Side-chain changes in a minibinder designed against MsrA

The target is peptide methionine sulfoxide reductase MsrA from Streptococcus mutans serotype c, modelled with this sequence: MERAIFAGGCFWCMVQPFEEQDGILSVRSGYTGGHVVNPTYEQVCSKMTGHTEAVEIIFDESKISYADLVEIYWRQTDPTDSFGQFEDRGDNYRPVIFYFDEQQRKIAEQSKANLQASGHFNRPIVTTIEAAQPFYEAEKDHQAFYRKNPERYARSSAIRHHFLKENWS

The starting design is a helical minibinder of 83 residues: QYPRTPEQERLFRRLLREFLAARVEFEALSNSGDRSAAAQARAVELRARSRALAAEIFARGLTNTEEFVRLVVDHMRRWRASQ

Folding the sequences together gives this model.
Amino acid sequence: MERAIFAGGCFWCMVQPFEEQDGILSVRSGYTGGHVVNPTYEQVCSKMTGHTEAVEIIFDESKISYADLVEIYWRQTDPTDSFGQFEDRGDNYRPVIFYFDEQQRKIAEQSKANLQASGHFNRPIVTTIEAAQPFYEAEKDHQAFYRKNPERYARSSAIRHHFLKENWS
Amino acid sequence: QYPRTPEQERLFRRLLREFLAARVEFEALSNSGDRSAAAQARAVELRARSRALAAEIFARGLTNTEEFVRLVVDHMRRWRASQ
Repeated sequence: MERAIFAGGCFWCMVQPFEEQDGILSVRSGYTGGHVVNPTYEQVCSKMTGHTEAVEIIFDESKISYADLVEIYWRQTDPTDSFGQFEDRGDNYRPVIFYFDEQQRKIAEQSKANLQASGHFNRPIVTTIEAAQPFYEAEKDHQAFYRKNPERYARSSAIRHHFLKENWS
Repeated sequence: QYPRTPEQERLFRRLLREFLAARVEFEALSNSGDRSAAAQARAVELRARSRALAAEIFARGLTNTEEFVRLVVDHMRRWRASQ
């Protein structure tokens, strides 16, 4: 069992792509990377807590590798946007890979370098790779959003799907 | 009111001023629409600077979360209104 934490905009849109993979034990929405302990959603939305929306993944490394998760992650975000993600503006939506150990860091750095070299994007990859910090679980209304709010989820995710087609086809 | 010694008050004001300056510049850059490589690099730098300043403020025990968020949000509201 291992942990992974990824940030790449609205965590509502990030849960389902990971949760659907074989070998995923849990995916939780939350906040991390900031300086405020036990933040509320409203405090995070102020953009002044330093936190970003993120998902925490517990996975079976015998079934899915960390490198596989990082490849899925790249397809969920605009890795060239430091100011937010799609319609979600502010650094509380910033793209970050959080690593728990040196092996994860090396895998993430190599994957970022490969992405930069791949030609999928014409701008620098600005996703940061940072040591994991305490993860604060979001309020219950924010867990499994796609199952509870299919129409809102579909609207929120449509821009991401278009972006994916434009850059990964 | 969060209690501070005169020395802590001077330090808090200095660090908070630097934090707010970084956040103001970040928001102004975000509003400019400039998405060049240079603007993106500056945005990452400003975010890192503001996070480091906030971390120092809290590590030194200079404020609590409620006061910090209130002061920063109030400042940013006033700055936006003056634009």

The site is made mostly of target loops. At one end, the target's Phe83 is surrounded by side chains from binder helices 1 and 2 and the loop between them. In the middle, binder arginines meet a charged patch formed by the target's Asp91, Arg94 and Glu130. At the other end, helices 2 and 3 cover the target's His35, Val36 and Met48.

All structures and outcomes here are computed predictions, not measurements. Each trial makes one substitution in the template, meaning the best design so far, and is judged against it.

The first trial is Ala54→Gly in helix 2, where the alanine's methyl group rests against the target's His35. The model suggests that this leaves affinity for the target much higher than before. Gly54 hardly reaches His35, while the binder's Phe58 gains contact with the target's Val36. Glycine usually costs a helix some stability, so the likely explanation is that removing the methyl group lets the helix settle more closely against the target loop. Gly54 enters the template.

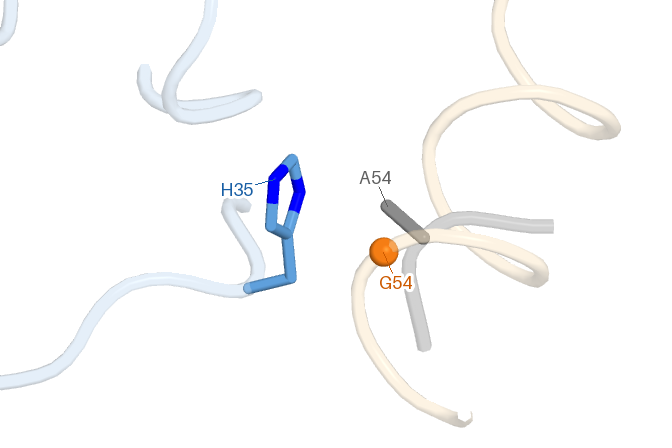
Ala54→Gly beside the target's His35, with the old side chain in gray, the new residue in orange and the target in blue. Throughout, dashed lines are the polar contacts of just the one model drawn; the text goes by what most predictions agree on, which may be fewer bonds.

Phe68→Leu, in helix 3, replaces an aromatic ring that also lies against the target's His35. The predicted direction for binding is downward. Leu68 touches the target's Met48 instead, and there are losses elsewhere: the binder's Met76 leaves Met48, and its Arg23 loses a hydrogen bond to the backbone of the target's Lys47. A flat ring probably covers histidine better than a branched side chain can, and may help keep the binder seated. Phe68 stays.

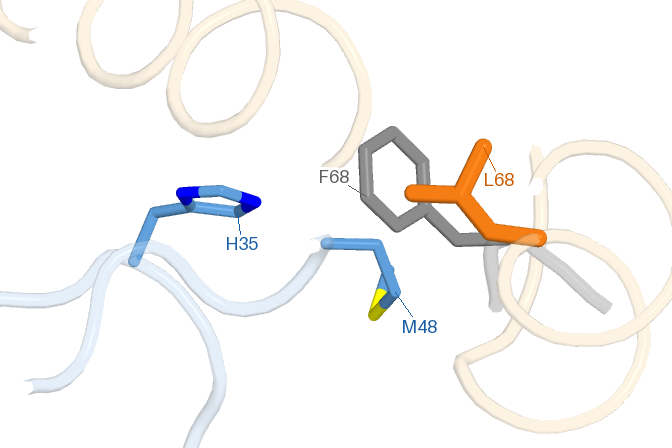
Phe68→Leu with the target's His35 and Met48.

Gly54→Leu puts a large hydrophobic side chain where glycine only grazes the target's His35. Predicted binding worsens sharply. Leu54 reaches the target's Thr49, and the binder's Arg47 gains a salt bridge to the target's Asp91. However, the binder's Phe19 and Phe68 both come away from His35, and its Arg23 loses the hydrogen bond to the target's Lys47. With glycine outperforming both alanine and leucine, the inference is that there is almost no room here. The template keeps Gly54.

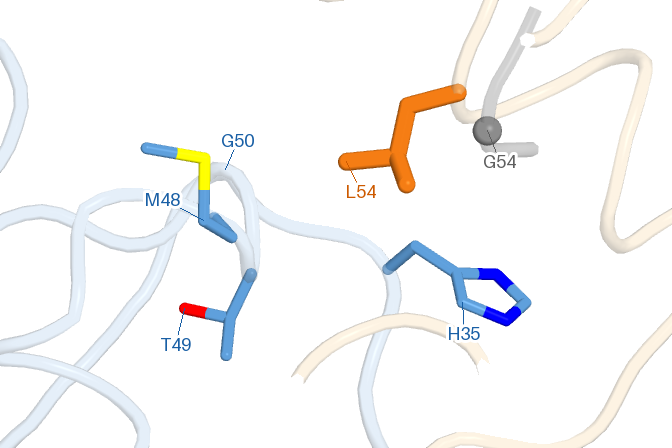
Gly54→Leu among the target's His35, Met48, Thr49 and Gly50.

Val72→Ile adds one carbon to a helix 3 side chain that sits against the target's Met48. According to the model, affinity ends up far lower than before. Ile72 still touches Met48, and the contacts do not explain the drop. The space may be too tight for the extra carbon, though that is conjecture. Even a conservative substitution can be costly, and Val72 is retained.

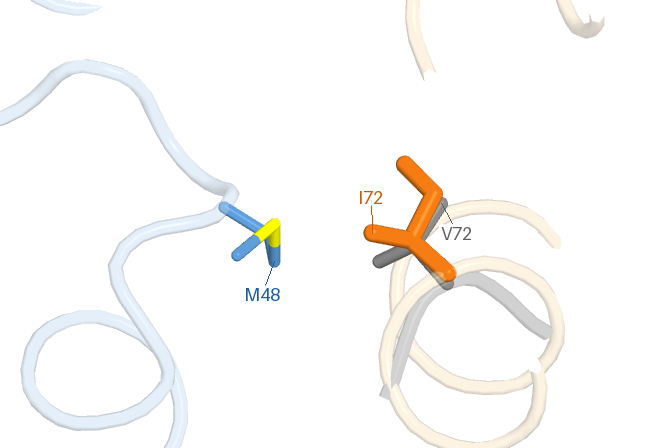
Val72→Ile next to the target's Met48.

Asp34→Glu lengthens an acidic residue in the loop after helix 1, at the very edge of contact with the target's Phe83. The calculation points to no real change in binding. Glu34 is just as marginal to Phe83 and carries the same charge, so the target probably sees little difference. The template is unchanged.

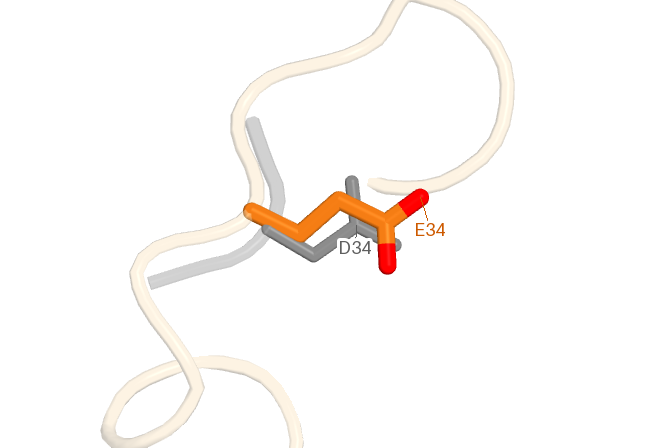
Asp34→Glu in the binder's loop, with no target residue near enough to be drawn.

In helix 3, Val69→Leu alters a residue that leans on the target's Gln43. Modelled binding improves. Leu69 keeps Gln43 and extends to the target's Met48 and Thr49. The longer side chain appears to cover surface that valine cannot reach, and leucine's greater preference for helices may also contribute. Leu69 joins Gly54 in the template.

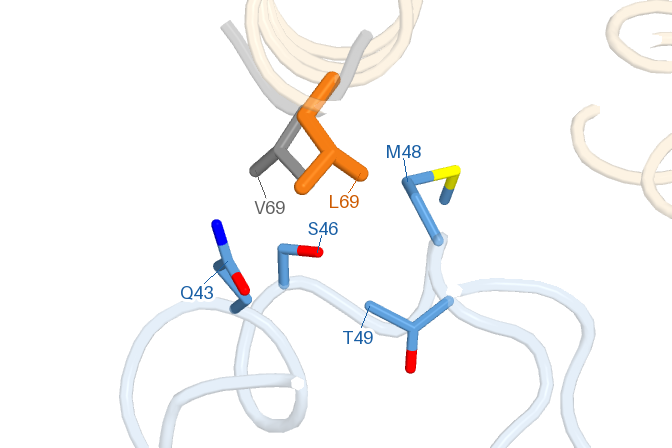
Val69→Leu with the target's Gln43, Ser46, Met48 and Thr49.

Leu29→Phe, in helix 1, changes one of the side chains enclosing the target's Phe83. The model suggests that affinity remains about where it was. Phe29 meets the same ring, and the binder's Gln40 picks up a contact with the target's Val126. Leucine seems to supply enough hydrophobic surface already, leaving little for an aromatic partner to add. Leu29 stays.

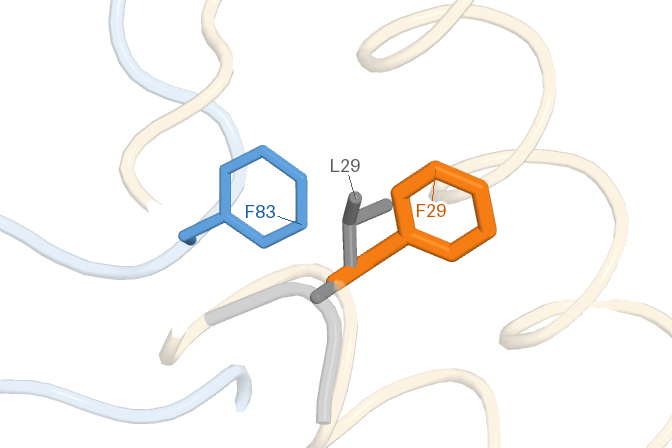
Leu29→Phe beside the target's Phe83.

Ala55→Ser adds a hydroxyl group to a helix 2 residue that only brushes the target's His35. Predicted binding shows no clear movement either way. Ser55 remains on the fringe of His35. Elsewhere, the binder's Gln40 touches the target's Val126, and its Arg51 settles against the target's Gly33 with a hydrogen bond to the backbone. Added contacts evidently need not make a better design, and the substitution is set aside.

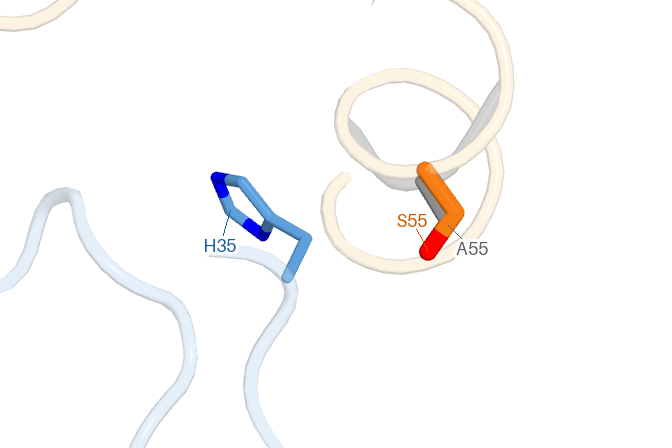
Ala55→Ser near the target's His35.

Leu29→Met tries a flexible, unbranched side chain in place of the leucine that flanks the target's Phe83. Computed binding holds. Met29 maintains that contact, while the binder's Val44 meets the target's Thr128 and its Arg47 loses a salt bridge to the target's Glu130. Since leucine, phenylalanine and methionine perform alike, the exact shape of this hydrophobic residue probably matters little. The template keeps leucine.

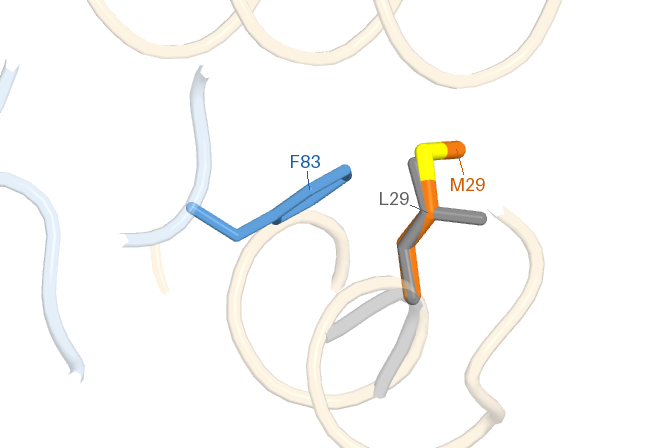
Leu29→Met beside the target's Phe83.

Arg23→Ile removes a charge from helix 1. The arginine has three partners on the target: it forms a salt bridge with Asp91, donates a hydrogen bond to the backbone of Lys47 and lies along Met48. The model puts affinity at about its previous level. Ile23 keeps only Met48, and the binder's Phe19 and Phe26 lose contact with Met48 and Asp91, respectively. The binder's Arg47 gives up the target's Glu130 and pairs with Asp91, which the binder's Arg51 now reaches too. These other arginines plausibly compensate for the missing one. With nothing gained overall, Arg23 stays.

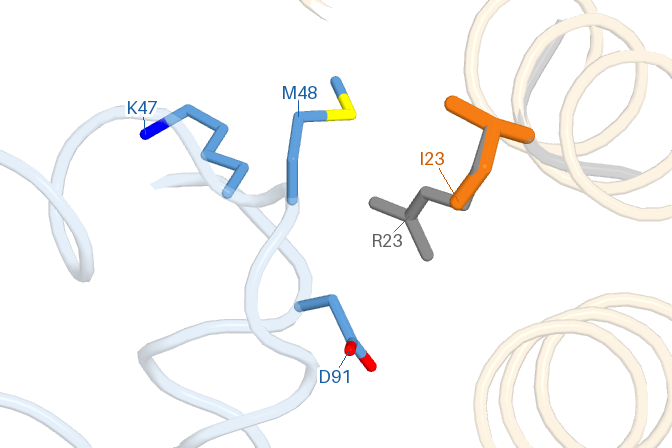
Arg23→Ile with the target's Lys47, Met48 and Asp91.

Arg47→Thr shortens a helix 2 residue that lies across the target's Asp91 and Arg94 and pairs with its Glu130, bringing a positive charge close to that of Arg94. The predicted direction for binding is upward. Thr47 still touches Asp91 and Arg94, and now forms a hydrogen bond to Asp91. The binder's Arg51 gains contacts with the target's Gly50 and Arg94 and a hydrogen bond to the backbone of its Gly33, while the binder's Leu69 slips off the target's Thr49. A small, neutral polar residue probably relieves repulsion and crowding enough to outweigh the lost salt bridge. Thr47 is carried forward.

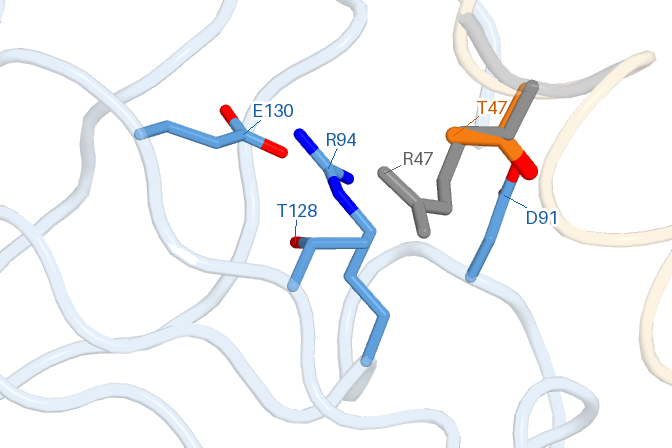
Arg47→Thr among the target's Asp91, Arg94, Thr128 and Glu130.

One turn along helix 2, Ser50→Asn enlarges a polar residue that scarcely contacts the target's His35. Binding is expected to hold steady. Asn50 engages His35 no more than serine does, and the binder's Phe19 loses touch with the target's Met48. Neither residue seems close enough to the target to contribute much, and Ser50 remains.

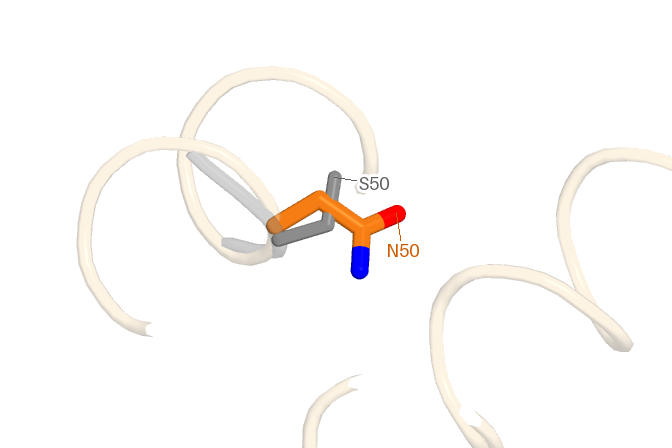
Ser50→Asn on the binder, with no target residue close enough to be shown.

Phe58→Trp widens the helix 2 ring that covers the target's His35 and Val36. The model suggests that this leaves affinity essentially unchanged. Trp58 covers both residues and adds a hydrogen bond to the backbone of His35. Such a bond may bring little net benefit when its partners could otherwise bond to water. The template keeps Phe58.

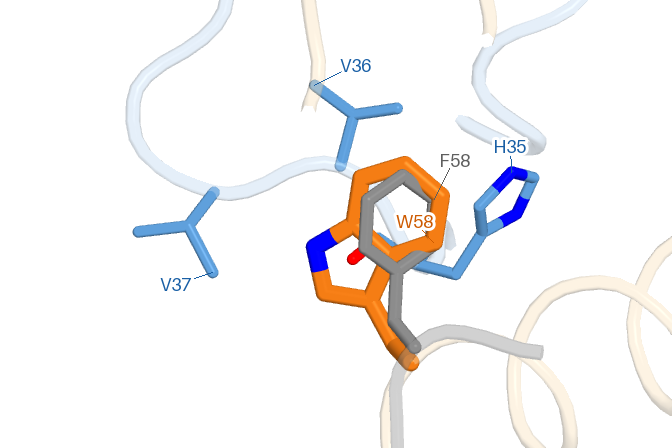
Phe58→Trp with the target's His35, Val36 and Val37.

Leu69→Met revisits helix 3, where the leucine now touches the target's Gln43 and Met48. There is no appreciable shift in predicted binding. Met69 keeps Gln43 and trades Met48 for the target's Thr49, while the binder's Phe68 gains contact with the target's Val36. Leucine and methionine are both longer than valine and better suited to a helix, which may matter more than which neighbour they touch. Leu69 is retained.

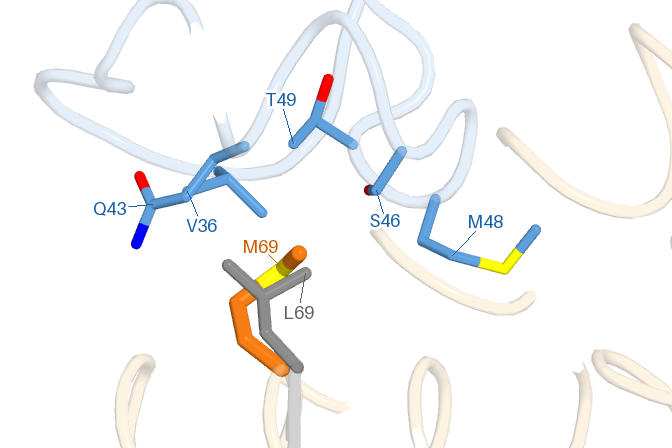
Leu69→Met among the target's Val36, Gln43, Ser46, Met48 and Thr49.

Ser30→Gln lengthens a small helix 1 residue that borders the target's Phe83. Modelled binding holds. Gln30 touches the same ring and finds no new partner, so its extra length probably goes unused. Ser30 stays.

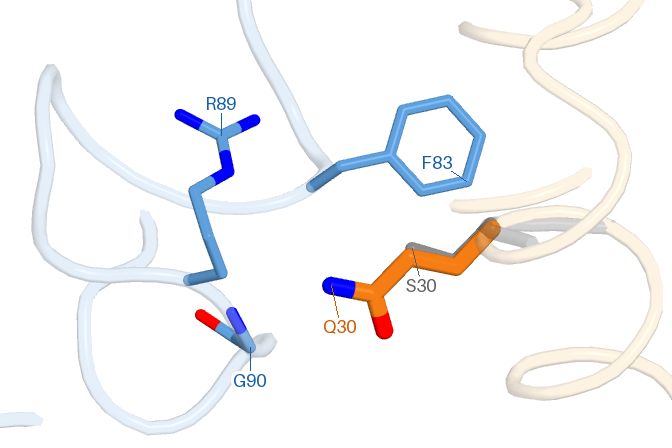
Ser30→Gln with the target's Phe83, Arg89 and Gly90.

The best design overall carries Arg47→Thr + Ala54→Gly + Val69→Leu. It is predicted to bind far better than the starting design, and its interface is modelled with confidence. Its sequence is: QYPRTPEQERLFRRLLREFLAARVEFEALSNSGDRSAAAQARAVELTARSRALGAEIFARGLTNTEEFLRLVVDHMRRWRASQ

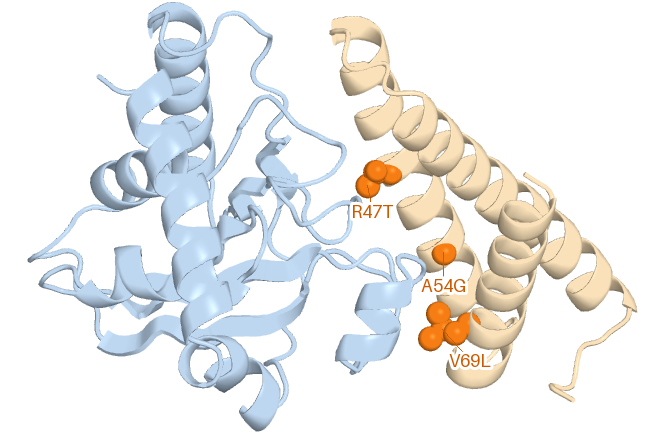
The whole final complex, with the target in pale blue, the binder in pale orange and the side chains that differ from the start as orange spheres.

Around the target's His35, Val36 and Met48, the predictions favor a close and exact fit. They prefer glycine at binder position 54, alongside aromatic rings at 58 and 68, with either phenylalanine or tryptophan serving at 58. Position 69 does best with a longer hydrophobic residue such as leucine or methionine. The choices to avoid are alanine or leucine at 54, leucine at 68 and isoleucine in place of valine at 72.

At the charged patch, the predictions favor small, polar threonine at binder position 47, bonded to the target's Asp91, over an arginine close to the target's Arg94. The binder's Arg23 and Arg51 supply salt bridges to the target's Asp91 and Glu130, respectively. Isoleucine is tolerated at 23, but that trial still has Arg47 available to take over.

Around the target's Phe83, the modelled interface rests on the binder's Phe26, Leu29, Ser30, Arg35 and Ala43, with its Gln40 forming hydrogen bonds to the target's Thr80 and Ser82. Position 29 accepts several large hydrophobic residues, and lengthening the side chain at 30 or 34 makes little difference. Overall, the predictions favor a binder that keeps Phe83 enclosed, limits positive charge beside the target's Arg94 and fits snugly over its His35 and Met48.